# Reviewing a minibinder for a MoaD/ThiS family protein

The target, a MoaD/ThiS family protein from Eubacteriales: MALIRFLAPFNKITKVDSLQLDVKSIREMAGELVNIFGKEMDVILNKEGELSPGIVILVNRRNAHTLKGADTVLQEDSEVIIVPYIYGG

The starting 90-residue minibinder: SGATPKQQVALLVKELMGSKDKKIVKKAKKLGKKAKKADEKEAEKLLKKALKLFKKVGGTVKELDAEMAQYSPDDLQIAADAMLDNIALQ

The target's site combines hydrophobic strand residues (V56, L58, I81, V83), two arginines (R5, R61), and loops carrying L7, A8, N63 and Y85. The binder faces it mainly with helix 5, with helix 1 alongside.

All structures and binding effects here come from computation, not from experiment. Each variant is compared with the parent sequence, meaning the best design so far.

## 1. K14->L, A82->V, N86->L

In the binder, K14 rests against target Y85 and I86, A82 against target L58, and N86 against target V56. With these edits, predicted affinity decreases. The variant has no reliable placement on the target, so the cause is unclear.

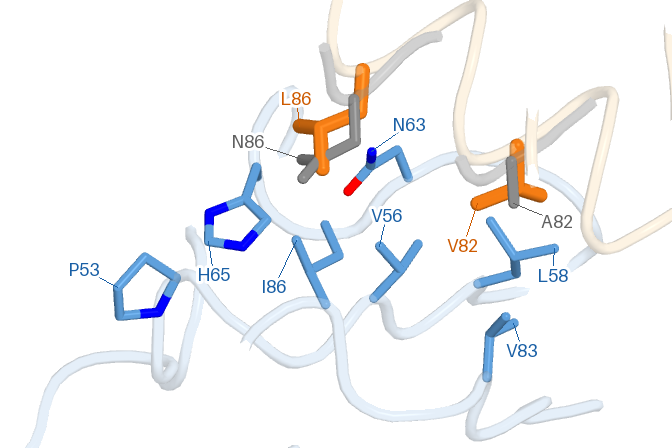
N86->L and A82->V overlaid on the parent's pose near target V56 and L58, with old side chains gray, new ones orange and target residues blue. The close-ups each come from a single predicted structure, whose polar contacts are dashed; the description keeps to bonds found in a majority of the models.

## 2. K14->R, E15->F, A79->V

Binder K14 contacts target Y85 and I86, while E15 grazes target I86 and G88, and A79 grazes target L7 and V83. Predicted affinity is roughly retained, and the parent stays. R14 still meets target Y85, V79 meets target V83, and F15 finds no lasting partner. Arginine may be tolerated because it is long and positive, like lysine.

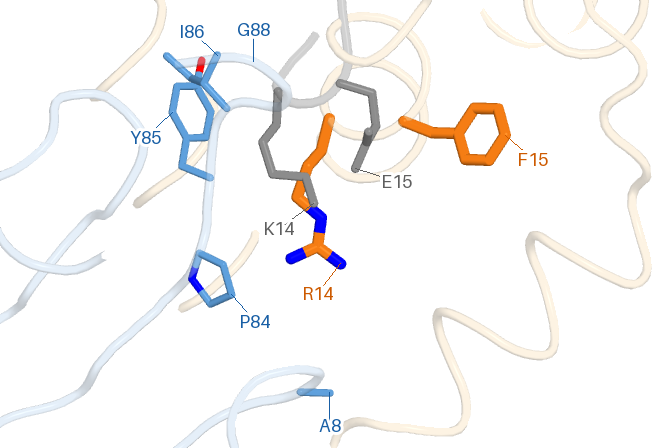
K14->R and E15->F near target Y85, I86 and G88.

## 3. N86->H

Binder N86, in helix 5, lies against target V56. For this variant, we'd expect stronger binding than the parent's. H86 keeps that contact, reaches target H65 and hydrogen-bonds to target N63, while binder Y71 gains contact with target A8. Histidine probably suits this partly polar spot by offering both a flat ring and hydrogen-bonding nitrogens. The edit is carried forward.

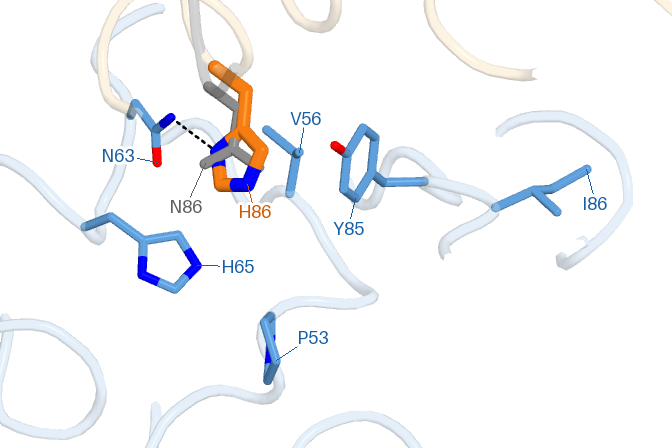
N86->H near target V56, N63 and H65.

## 4. K14->M

Binder K14, in helix 1, now leans on target Y85. As a result of this edit, predicted affinity is lost. M14 leaves that ring and only brushes target Y87. Methionine is also long and flexible, so the charged tip of lysine may matter.

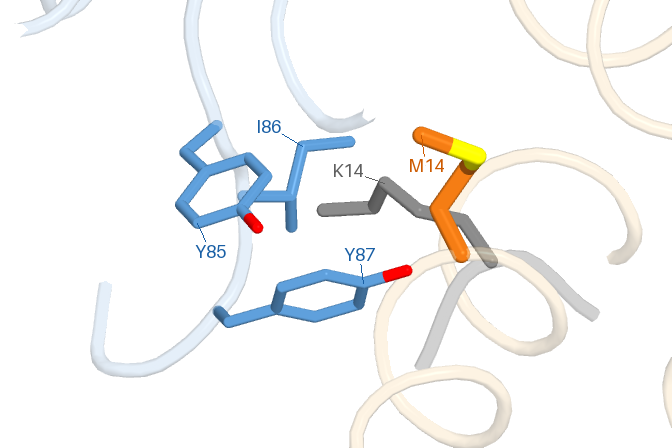
K14->M near target Y85 and Y87.

## 5. Y71->F

Binder Y71, in the loop before helix 5, contacts target A8. Relative to the parent, the edit leaves the modelled association about the same and is not kept. F71 makes the same contact, suggesting that the ring suffices here without its hydroxyl.

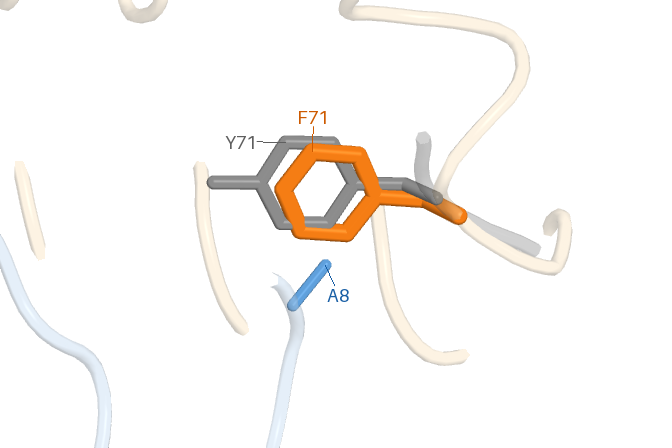
Y71->F beside target A8.

## 6. A3->P, M83->Y, L89->A

Binder A3 has no regular target partner, M83 skims target P84, and L89 meets target T66. Due to these edits, the predicted interaction is undermined. Y83 lies against target V83 and Y85 and hydrogen-bonds to the backbone of target P84, but A89 loses target T66, and P3 makes no lasting contact. Shortening the leucine may cost more than the tyrosine adds, though neither edit is isolated.

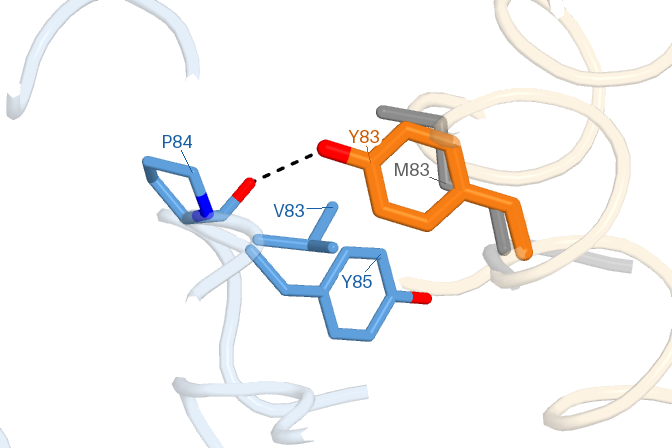
M83->Y near target V83, P84 and Y85.

## 7. A82->M, Q90->L

Binder A82 sits against target L58 and V83, while the terminal Q90 has no consistent partner. With these edits, affinity is expected to fall sharply. No dependable pose emerges. Methionine may crowd a spot where the helix runs close to the target's strands, as valine may in variant 1, but both come with other edits.

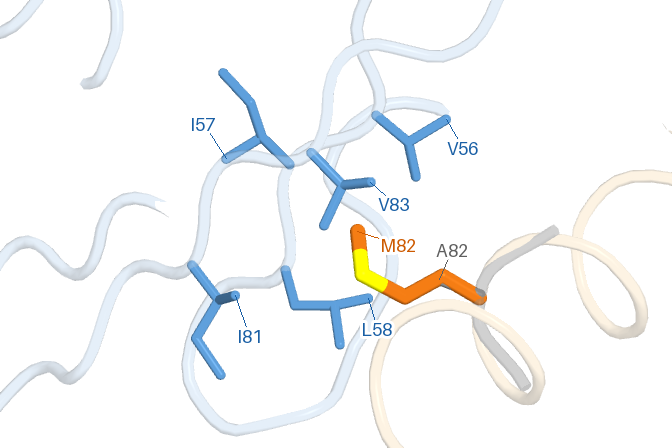
A82->M near target L58 and V83.

## 8. D75->M, H86->R

Binder D75 forms a salt bridge with target R5 and contacts target L7. Binder H86 engages target V56, N63 and H65. Predicted affinity is greatly diminished, and the binder's position becomes uncertain. Removing the acid beside R5 and replacing the compact histidine ring are both plausible causes.

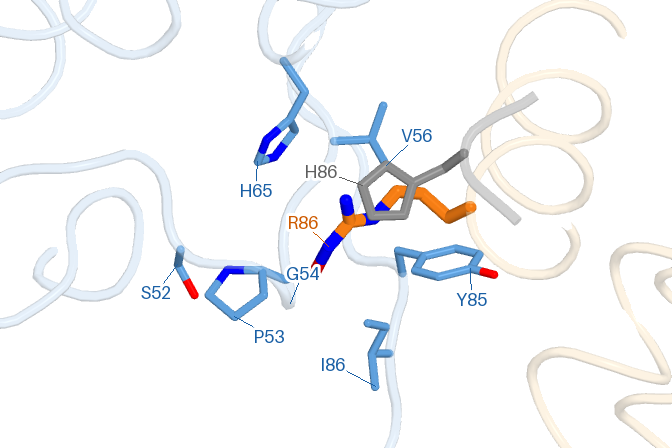
H86->R near target V56 and H65.

## 9. K14->Y, M83->R, L89->V

Binder K14 contacts target Y85, M83 grazes target P84, and L89 contacts target T66. We'd expect this variant to bind more weakly than the parent. Without a trustworthy pose, contacts cannot explain the drop, although it agrees with the cost of losing lysine in variant 4.

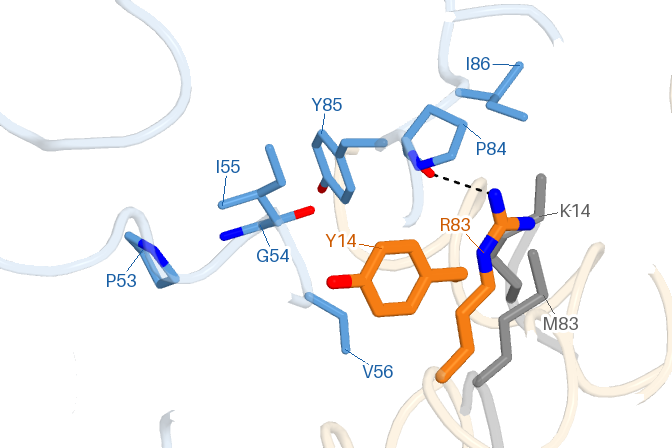
K14->Y and M83->R near target P84, Y85 and I86.

## 10. L89->P, Q90->I

At the binder's C-terminal end, L89 meets target T66 and Q90 has no fixed partner. These edits cost predicted affinity. Neither new residue holds the target, and the binder also loses Y71's contact with target A8 and H86's hydrogen bond to target N63. Proline lacks a backbone amide hydrogen and may disturb the last turn of helix 5.

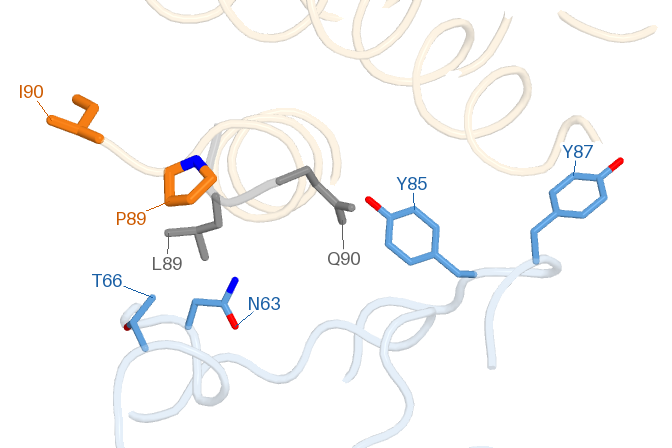
L89->P and Q90->I near target N63, T66 and Y85.

## 11. K14->H, M17->G, I78->L

Binder K14 contacts target Y85, M17 brushes target Y87, and I78 lies against target L7 and I81. Relative to the parent, the edits weaken the modelled association. The pose is unresolved. Losing lysine, loosening helix 1 with glycine, or reshaping the side chain at 78 could each contribute.

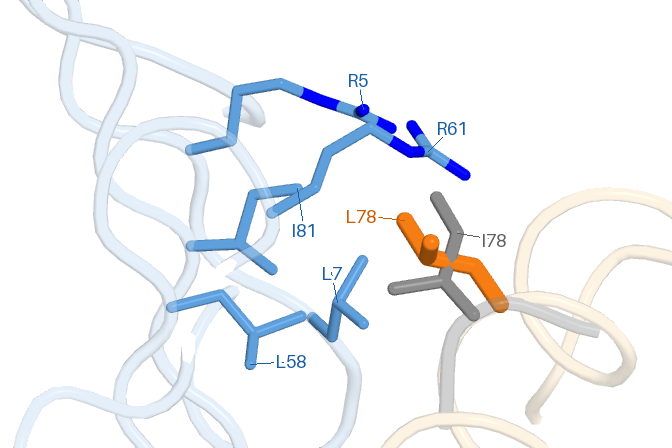
I78->L near target L7 and I81.

## 12. E15->I

Binder E15, in helix 1, makes no persistent target contact. The predicted interaction is essentially undisturbed by this edit, which is not kept. I15 finds no partner either, which likely explains the tolerance. Binder I87 gains contact with target Y85, without evident benefit.

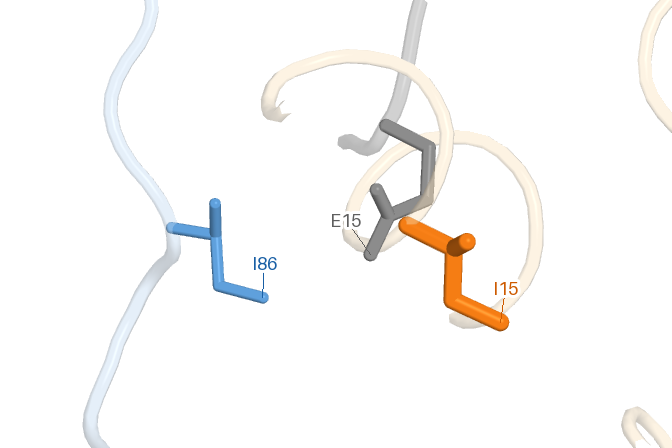
E15->I near target I86.

## 13. D75->Y, M83->L

Binder D75 pairs with target R5 and touches target L7, while M83 skims target P84. With these edits, predicted affinity drops steeply, and no reliable pose remains. As in variant 8, the acid near R5 is gone, which suggests a shared cause, although each variant carries a second edit.

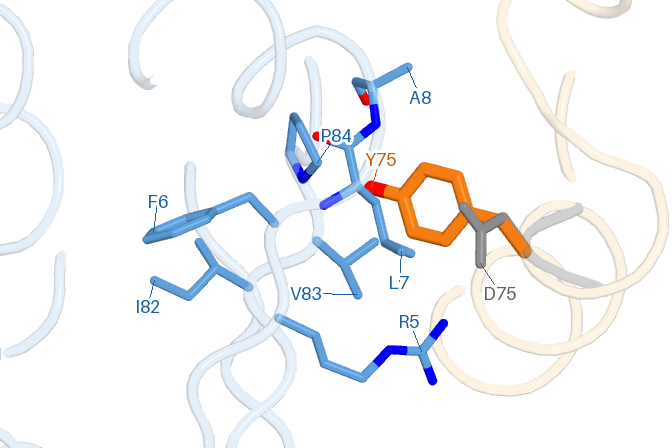
D75->Y overlaid on the parent's pose near target R5 and L7.

## 14. L11->F, M83->W

Binder L11, in helix 1, has no regular target partner, and M83 only grazes target P84. Predicted affinity is greatly improved, and both edits are carried forward.

W83 lies against target V83 and Y85 and hydrogen-bonds to the backbone of target P84. Binder K14 gains a hydrogen bond to the backbone of target Y85, and binder I87 meets that same residue. Tryptophan's broad ring and NH donor plausibly suit this patch, though tyrosine makes similar contacts in the weaker variant 6, which also lacks L89. F11 makes no lasting target contact but could act within the binder, so the credit belongs to the pair.

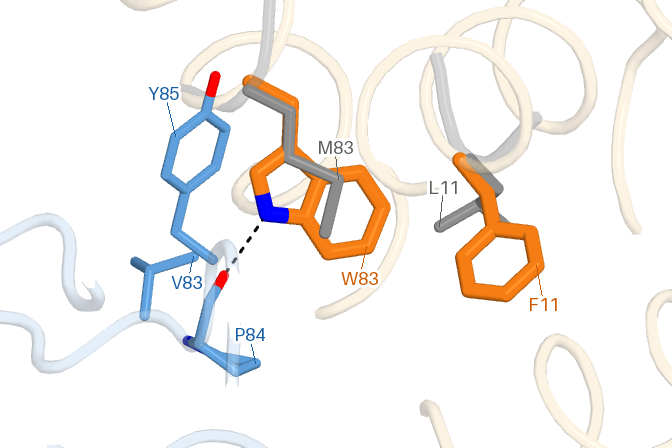
M83->W and L11->F, with target V83, P84 and Y85.

## 15. D74->E, D75->E, Q90->E

Binder D74 and Q90 have no consistent partners, while D75 bridges to target R5 and contacts target L7. We'd expect this variant to bind more strongly than the parent, and all three edits are carried forward.

E74 forms salt bridges with target R5 and R61, probably helped by its extra methylene. E75 keeps only the L7 contact, so the charge pairing shifts by one position. E90 touches and hydrogen-bonds to target Y85. Binder Q70 and Y71 gain contacts with target A8 and L7, respectively, while K14 loses its backbone hydrogen bond and A82 loses target V83. No single edit is isolated.

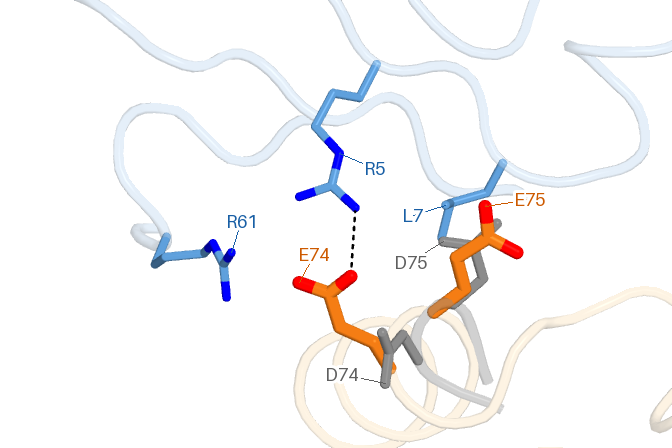
D74->E and D75->E near target R5, L7 and R61.

## 16. I87->Y

Binder I87, in helix 5, rests against target Y85. As a result of this edit, much predicted affinity is lost. The new tyrosine merely brushes target I86. Binder K14 loses its contact with target Y85, E90 its hydrogen bond to that residue, and L89 its contact with target T66. The bulkier ring probably disrupts the close arrangement around Y85.

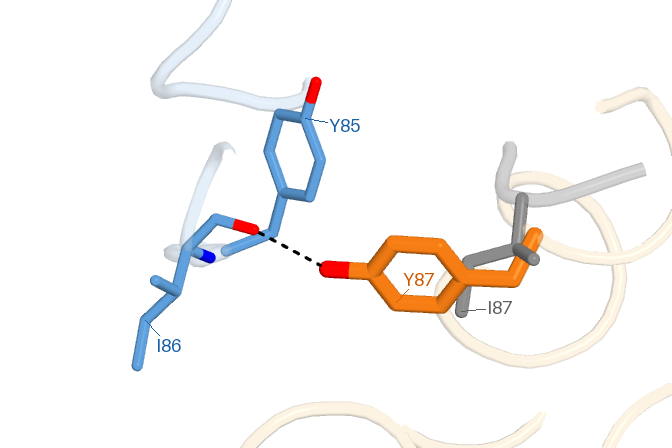
I87->Y near target Y85 and I86.

## The resulting design

The best design overall is variant 15: SGATPKQQVAFLVKELMGSKDKKIVKKAKKLGKKAKKADEKEAEKLLKKALKLFKKVGGTVKELDAEMAQYSPEELQIAADAWLDHIALE

It carries L11->F, D74->E, D75->E, M83->W, N86->H and Q90->E. Its modelled interface is confident, and its predicted binding is far stronger than the starting design's.

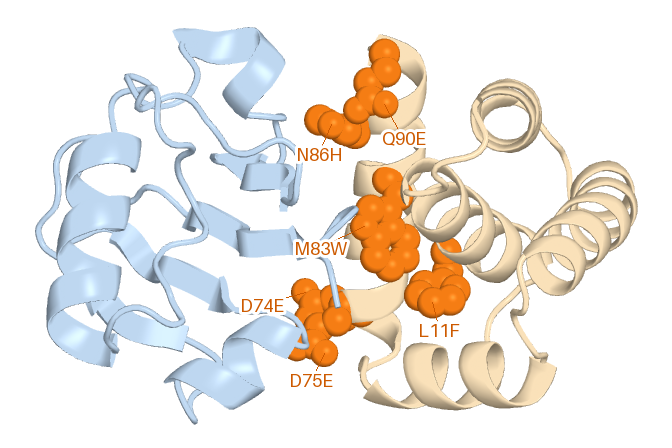
The final complex, with the target pale blue, the binder pale orange and side chains that differ from the start as orange spheres.

## What this target wants

The predictions favor a binder helix with acids at 74 and 75, placing a carboxylate within reach of target R5 and R61. Its hydrophobic middle has I78 against target I81 and R61, a small A82 against target L58, and W83 over target V83, with a hydrogen bond to the backbone of target P84. Histidine at 86, the only gain isolated to one edit, links target V56 and N63.

Binder K14, M17, H86, I87 and E90 surround target Y85, where the predictions favor a long positive side chain at 14 and isoleucine over tyrosine at 87. At the edges, binder L89 meets target T66 and an aromatic ring at 71 meets target A8.

Avoid methionine at 14 and tyrosine at 87, each unfavorable in prediction on its own. Combined edits also argue, less firmly, against enlarging A82, removing the acid at 75, or replacing L89 with a shorter residue or proline.